The starting design was a 116-residue nanobody modelled against a PqqD family protein from Microbispora, with CDR2 lying along a target strand and CDR3 resting at the end of a helix. All structures and binding effects described here were computed, not measured.

Target: MVAIQLNKGIVLQEVDGQAILVGTGRKAAYWRINGTALLMLKRLLDGDTATEVVESIAQTHDIDRLRVKADIDQLVAALVEARLIRADSSD

Starting nanobody: QLQLVESGGGLVQAGGSMRLSCAASGSIIFYWVGWHRQAPGKQRELVAAISSFLTYIDDSVKGRFTISRDNTKNTVYLQMNSLKVEDTAVYYCARWRTIRGPKAYWGQGTQVTVSS

A model of the two together, with the target as the first chain:
């Protein structure tokens, strides 16, 4: 099972329907995440597996599973590269 | 080859606003696209960038600059409000794959000058 967590010092804030990932410190950059990506991220942070999120979104929205998987993989990669999340080595 | 064309620069009074555009000749969907600026005697610095999922804003321009994109036009916009003299720089559009990775394509740059 792939587990993800916000990196230490990263806080997810939702204000007025907008979502921001904020690092601690005076030089912290600000990151906004769009609504679709926020949905995916919140489910992964709640402990759902990528497979569970893919199946749920693909079925609920009648979207190709391969497309949803690609979007989730790209989202996770972007968040890791931005140093906003970490993914545990347990698959 | 991919071309990035900036427009919208010029001279503006402090406290004013300006909007920059960066039109790409190809798709921007799977990339970061954003704006770096280089003031005289300074190194080029990332100011704002946008991807399909995330928007990055440098702390120095938080609350004043907003970045957006139009995927149907392959165009990225930088709205700059409450401009300060220290925002004076050449602003370069770039497209690249990962936020911390090397930039693959650059525009020619557009001068923004903020007068007091």
């Amino acid at each position: 099972m792939v587990a993800i967590q916000l990196n230490k010092g990263i806080v997810l804030q939702e204000v007025d329907g907008q979502a921001i990932l904020v690092g601690t410190g005076r030089k912290a950059a600000y990151w906004r995440i769009n609504g679709t990506a926020l949905l995916m991220l919140k489910r992964l942070l709640d402990g759902d597996t990528a497979t569970e999120v893919v199946e749920s979104i693909a079925q609920t929205h009648d979207i190709d599973r391969l497309r949803v998987k690609a979007d989730i993989d790209q989202l996770v990669a972007a968040l890791v590269e931005a140093r906003l999340i970490r993914a545990d080595s347990s698959d | 080859q991919l071309q990035l064309v900036e427009s919208g620069g010029g001279l503006v009074q402090a406290g004013g606003s300006m909007r920059l555009s960066c039109a790409a000749s190809g798709s921007i969907i799977f990339y970061w696209v954003g704006w770096h600026r280089q003031a005289p005697g300074k190194q080029r610095e990332l100011v704002a960038a946008i991807s399909s999922f995330l928007t990055y804003i440098d702390d120095s321009v938080k609350g004043r600059f907003t970045i957006s994109r139009d995927n149907t036009k392959n165009t990225v916009y930088l709205q700059m409000n409450s401009l300060k003299v220290e925002d004076t720089a050449v602003y370069y559009c770039a497209r690249w794959r990962t936020i911390r990775g090397p930039k693959a394509y650059w525009g020619q740059g557009t001068q923004v000058t903020v007068s007091s």

Numbering runs sequentially along each chain, not by an antibody scheme. In CDR2, Phe53, Thr55 and Ile57 paired backbone to backbone with the target's Asn34, Arg32 and Tyr30, while Phe53 and Leu54 leaned into a largely hydrophobic surface beside that strand. The binder's Trp32, Tyr56 and Ile99 gathered around the target's Trp31, and CDR3 residues 98 to 100 covered the target from Glu81 to Arg83.

## Mutant 1: R100K

In terms of predicted binding, R100K was a large step backward from the start, the initial working design. The binder's Arg100 had hydrogen-bonded to the backbone of the target's Glu81 and Ala82, and lay against Arg83 despite their like charges. With lysine, the complex could not be modelled confidently. Positive charge alone seemed insufficient, perhaps because lysine lacks arginine's broad array of hydrogen-bond donors.

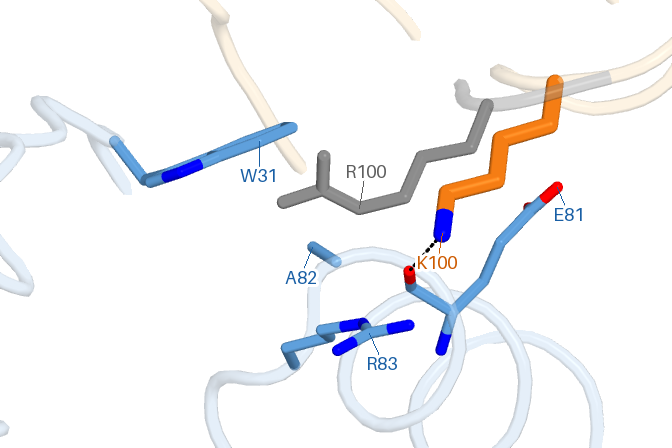
R100K, with the old side chain in gray, the new one in orange, and the target's Trp31, Glu81, Ala82 and Arg83 in blue. Here and below, any dashes link polar atoms that lie close in one sampled model; a bond that most other predictions lack is treated as absent in the text.

## Mutant 2: F30N/I99P

By the model's reckoning, F30N/I99P was a weaker binder than the working design. Phe30 in CDR1 had rested on the target's Gln74, and Ile99 on Trp31, Glu81 and Ala82. The mutant's placement was uncertain. Asparagine gives up an aromatic surface and proline constrains a loop's backbone, so either could have been responsible.

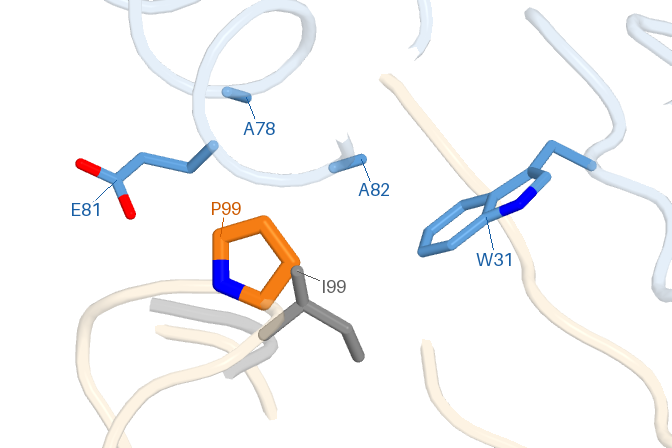
I99P beside the target's Trp31, Ala78, Glu81 and Ala82.

## Mutant 3: I99Y/G101K

Next came I99Y/G101K, which was predicted to bind far more weakly than the working design. Ile99 had fitted against the target's Trp31 and the helix end, while Gly101 only grazed Glu81. No reliable arrangement emerged for the mutant. Tyrosine may have been too bulky, or the loop may have needed glycine's flexibility.

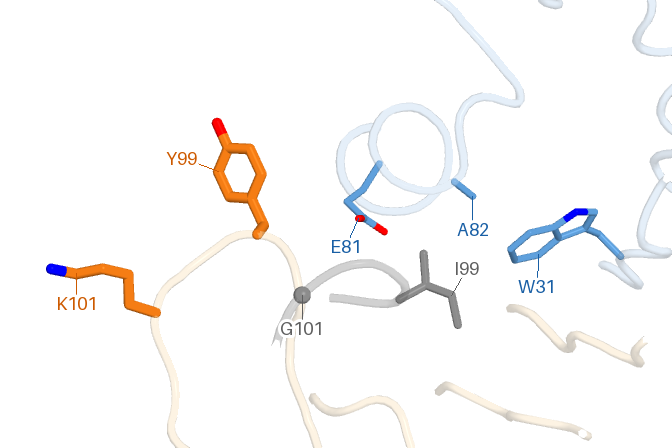
I99Y/G101K laid onto the earlier design's pose, with the target's Trp31, Glu81 and Ala82.

## Mutant 4: R100Q

For computed binding, R100Q was a major setback relative to the working design. Glutamine can donate hydrogen bonds, but it is neutral and shorter than arginine, and may not have reached the target backbone at Glu81 and Ala82. The mutant's structure was too uncertain to check this.

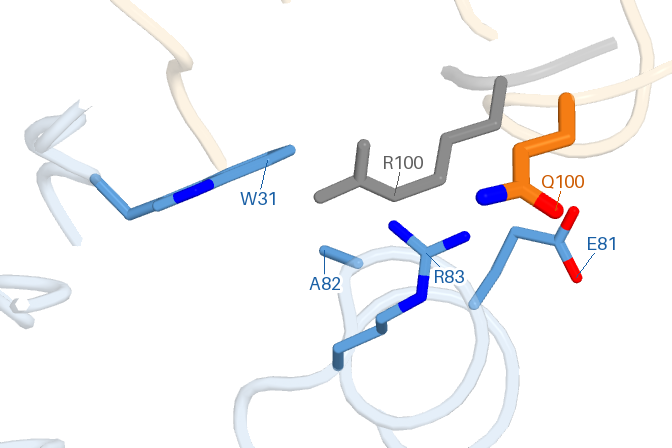
R100Q near the target's Trp31, Glu81, Ala82 and Arg83.

## Mutant 5: I99S

The model rated I99S a far weaker binder than the working design. It found no convincing way to seat the mutant. Small, polar serine offers little of the hydrocarbon surface that isoleucine had laid against the target's Trp31, Glu81 and Ala82, which suggested that this packing helped hold CDR3 in place.

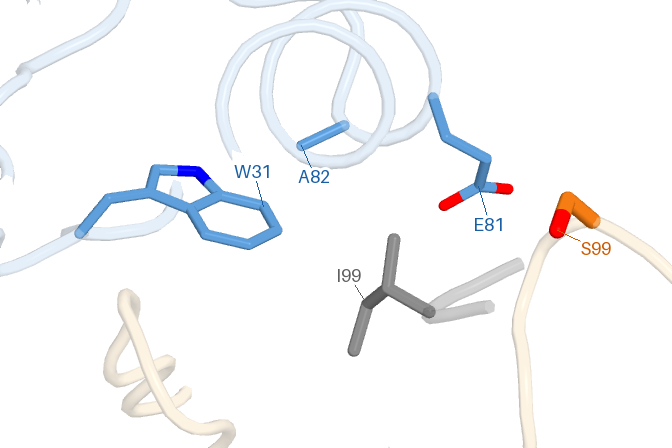
I99S superimposed on the earlier design's pose, with the target's Trp31, Glu81 and Ala82.

## Mutant 6: F30G/T55E

The F30G/T55E mutant was predicted to bind more strongly than the working design, and took its place. Glycine at binder position 30 gave up the contact with the target's Gln74. Glu55 kept threonine's backbone bond to the target's Arg32, and added packing and a salt bridge with that residue. The charge pairing was an appealing explanation, but the replacements came together and neither could be given the credit.

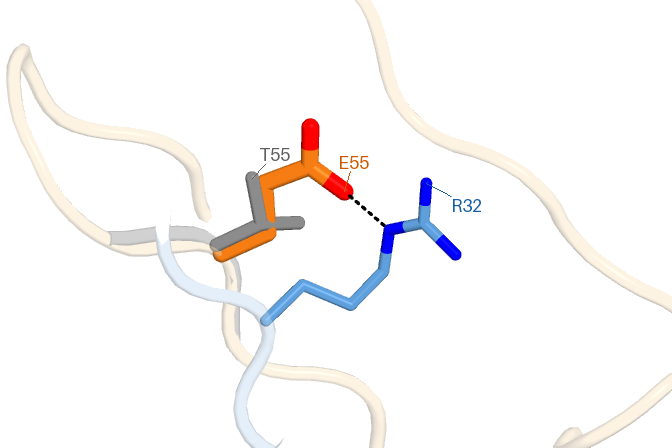
T55E beside the target's Arg32.

## Mutant 7: S51N

In terms of modelled binding, S51N was an improvement over the working design and was carried forward. Ser51 in CDR2 had made no consistent target contact, and asparagine merely brushed the target's Ala78. Meanwhile, the backbones of the binder's Ile99 and Arg100 lost hydrogen bonds to the target's Glu81. These contacts did not explain the gain.

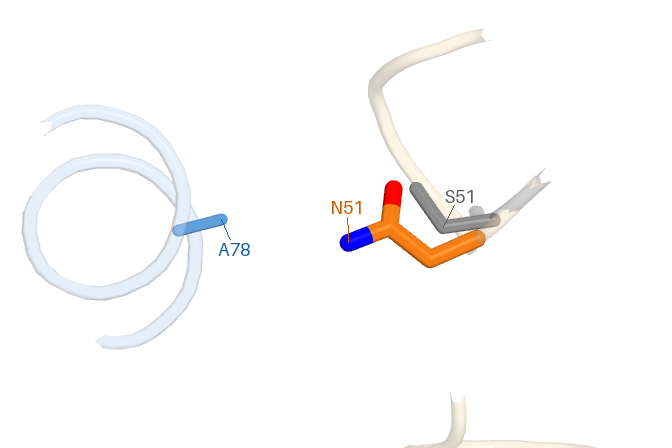
S51N near the target's Ala78.

## Mutant 8: F53Y/L54V

By the model's estimate, F53Y/L54V was a much weaker binder than the working design. Phe53 had nestled against the target's Ala37, Asp71, Gln74 and Leu75, and Leu54 against Trp31, Ile33, Ala78 and Leu79. The mutant could not be positioned reliably. Tyrosine's hydroxyl may have been hard to accommodate, valine may have been too short, or both.

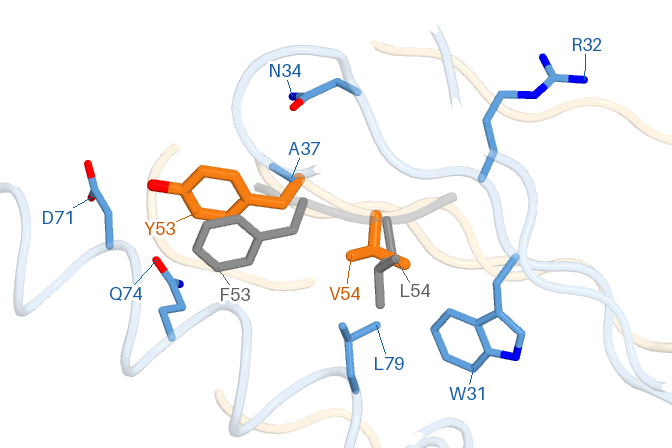
F53Y/L54V among the target's Trp31, Arg32, Asn34, Ala37, Asp71, Gln74 and Leu79.

## Mutant 9: E55I

With E55I, the nanobody was expected to bind about as strongly as the working design, which kept Glu55. Isoleucine preserved the backbone bond to the target's Arg32 but lost the packing and salt bridge. Those side-chain contacts apparently added little, as often happens when water competes for a charge pair.

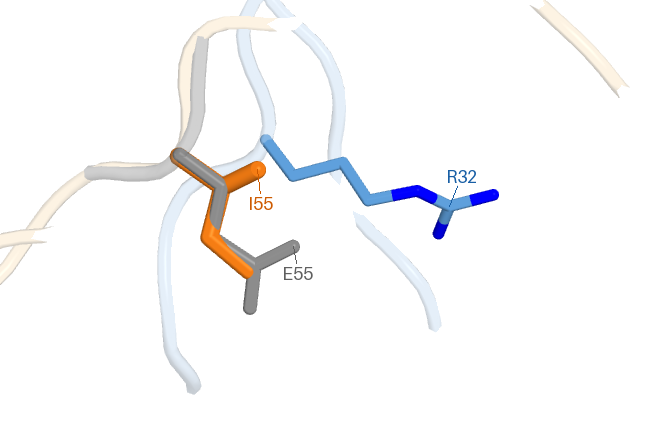
E55I next to the target's Arg32.

## Mutant 10: R100D

For predicted binding, R100D was a severe loss relative to the working design, and no trustworthy complex emerged. A negative charge might seem a better neighbour for the target's Arg83. Aspartate's short side chain, however, cannot donate the hydrogen bonds that arginine had made to the Glu81 and Ala82 backbone, and these probably mattered more.

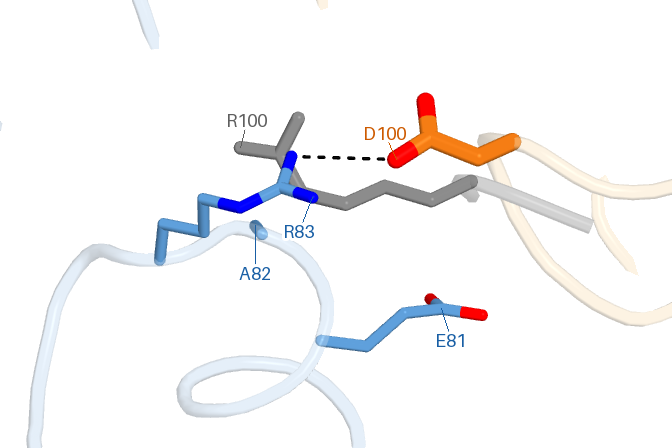
R100D with the target's Glu81, Ala82 and Arg83.

## Mutant 11: T98K/I99K

The model judged T98K/I99K a far weaker binder than the working design. Lys98 lay against the target's Glu81 as threonine had. Lys99 bonded to Glu81 through its backbone but lost isoleucine's packing on Trp31, Glu81 and Ala82, and neither lysine formed a salt bridge. The binder's Arg100 also lost its bonds to the target backbone, suggesting that the disturbance had spread along the loop.

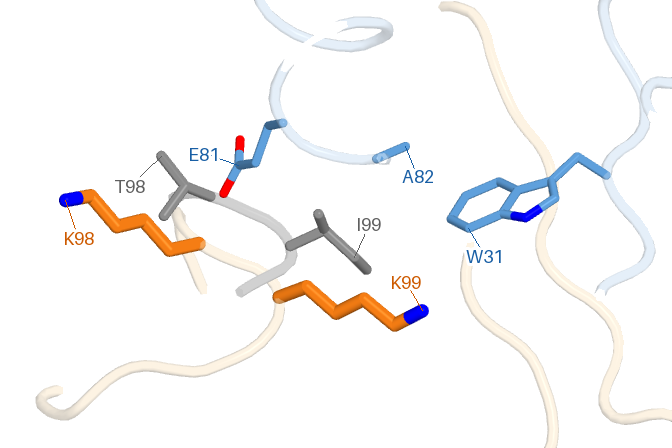
T98K/I99K beside the target's Trp31, Glu81 and Ala82.

## Mutant 12: E55S

The E55S mutant was computed to bind about as well as the working design, so Glu55 stayed. Serine retained only the backbone bond to the target's Arg32. With acidic, hydrophobic and small polar residues faring alike, this position seemed to work mainly through its backbone, and the salt bridge became a doubtful explanation for the earlier F30G/T55E gain.

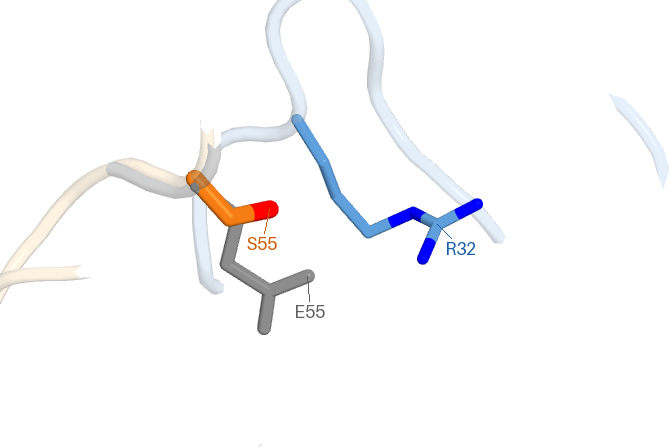
E55S alongside the target's Arg32.

## Mutant 13: L54W/E55Y

In modelled binding, L54W/E55Y was a long step back from the working design. Leu54 had fitted among the target's Trp31, Ile33, Ala78 and Leu79, and Glu55 had paired with Arg32, but the new contacts could not be established. Given the tolerance at position 55, crowding by tryptophan was the likelier cause, although it was not tested alone.

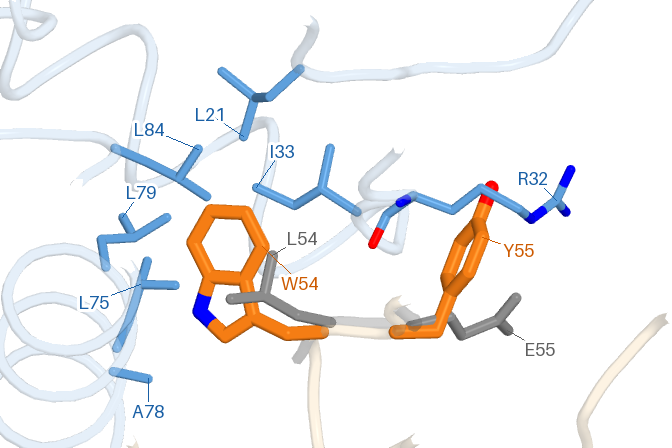
L54W/E55Y laid onto the earlier design's pose, with the target's Leu21, Arg32, Ile33, Leu75, Ala78, Leu79 and Leu84.

## Mutant 14: R100S

By the model's reckoning, R100S was a weaker binder than the working design. Serine made no lasting contact with the target, giving up arginine's bonds to the Glu81 and Ala82 backbone and its packing against Arg83. This again pointed to arginine's reach and donor groups, though the contacts did not show why serine cost less than the other replacements here.

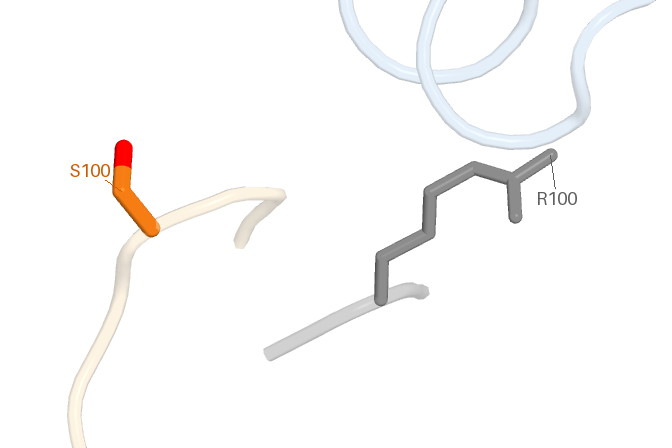
R100S with the old binder laid onto the new pose and no target residue close enough to be drawn.

## Mutant 15: T98H

With T98H, the nanobody was predicted to bind more strongly than the working design, and the replacement was kept. Threonine had simply rested against the target's Glu81, whereas histidine held that contact and added a hydrogen bond. Its ring carries a donor farther from the backbone, which plausibly suited the glutamate.

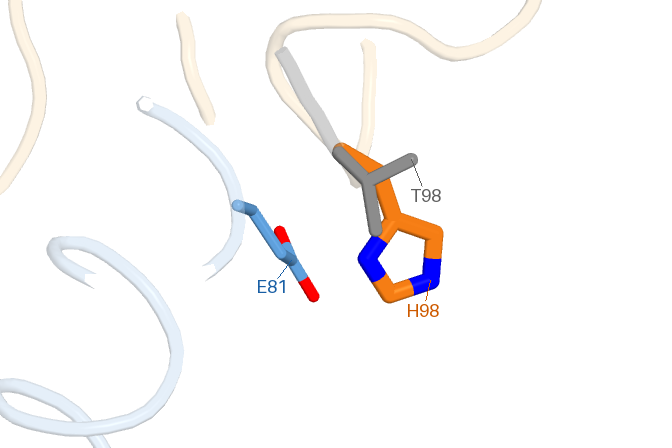
T98H beside the target's Glu81.

## Mutant 16: I57Y

In terms of computed binding, I57Y improved on the working design and was adopted. Tyrosine maintained isoleucine's backbone bond and packing with the target's Tyr30, and also reached Arg32. Aromatic rings sit well against arginine side chains, so the broader contact probably accounted for the gain.

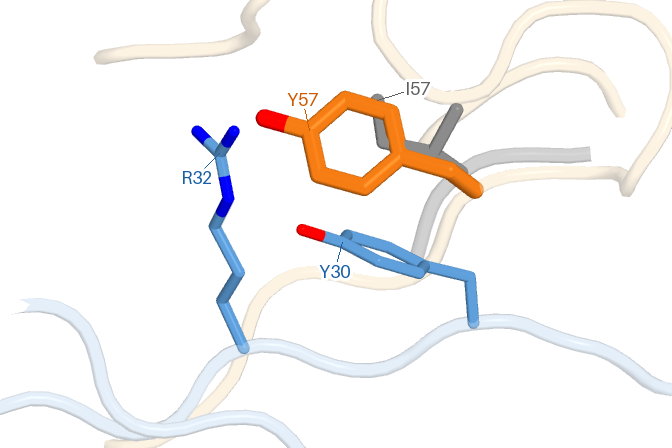
I57Y with the target's Tyr30 and Arg32.

## Mutant 17: L54I

The model rated L54I a weaker binder than the working design. Isoleucine still touched the target's Trp31, Ile33 and Leu79 but lost leucine's contact with Ala78. As these side chains differ only in branching, the site appeared to select for shape as well as hydrophobicity.

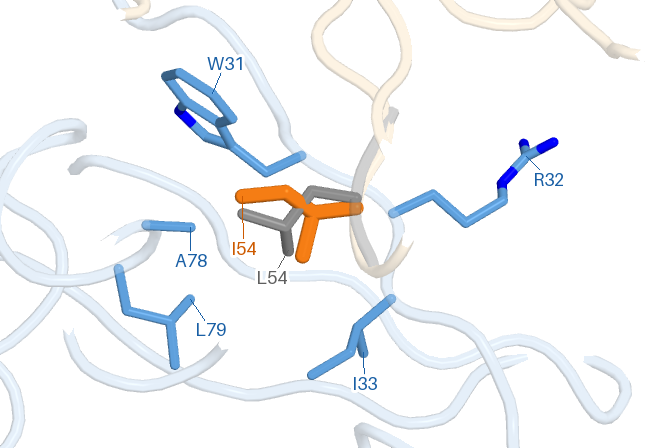
L54I among the target's Trp31, Arg32, Ile33, Ala78 and Leu79.

## Mutant 18: Y56S

The Y56S mutant was expected to bind more weakly than the working design. Tyrosine had spanned the target's Ala29 and Trp31, whereas serine reached only Trp31. The salt bridge from the binder's Glu55 to the target's Arg32 also disappeared, but it had seemed dispensable earlier, making the missing ring the more probable cause.

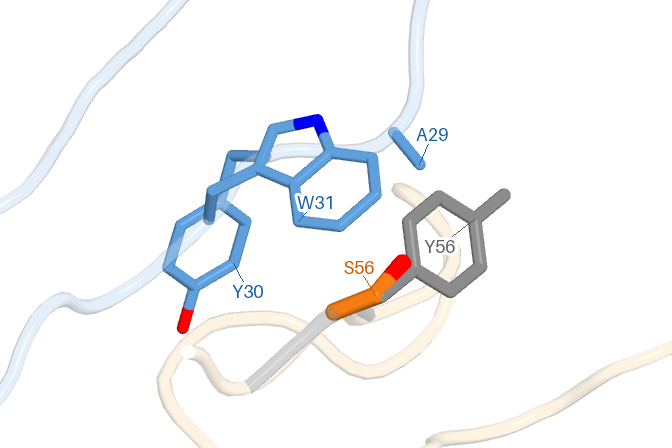
Y56S near the target's Ala29, Tyr30 and Trp31.

## The resulting design and the target's preferences

The best design overall was mutant 16, which carried F30G/S51N/T55E/I57Y/T98H. It was predicted to bind far better than the start, with a confidently modelled interface.

Final nanobody: QLQLVESGGGLVQAGGSMRLSCAASGSIIGYWVGWHRQAPGKQRELVAAINSFLEYYDDSVKGRFTISRDNTKNTVYLQMNSLKVEDTAVYYCARWRHIRGPKAYWGQGTQVTVSS

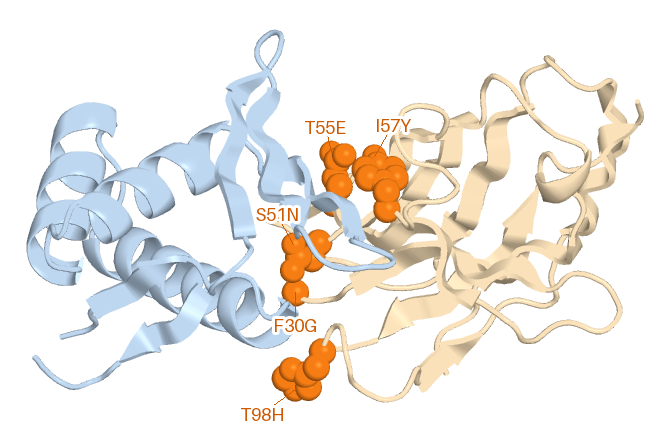
The whole final complex, with the target in pale blue, the binder in pale orange and the side chains that differ from the start as orange spheres.

The predictions favored a CDR2 that paired its backbone with the target's Tyr30, Arg32 and Asn34 and covered the adjoining surface with well-fitted side chains. On the binder, that meant leucine at 54, between strand and helix, and tyrosines at 56 and 57. Phe53 packed broadly, though it was never varied alone. Position 55 accepted glutamate, isoleucine or serine about equally. Asn51 helped for no evident structural reason, and the contribution of Gly30 was never isolated.

In CDR3, the predictions favored histidine at 98 to hydrogen-bond with the target's Glu81, hydrophobic isoleucine at 99 against Trp31, and arginine at 100 to engage the backbone at the helix end. They argued against reshaping the binder's Leu54, shrinking Tyr56, making position 99 polar or replacing Arg100, even with lysine. Matching a nearby target charge did not make up for lost packing or lost hydrogen bonds to the target's backbone.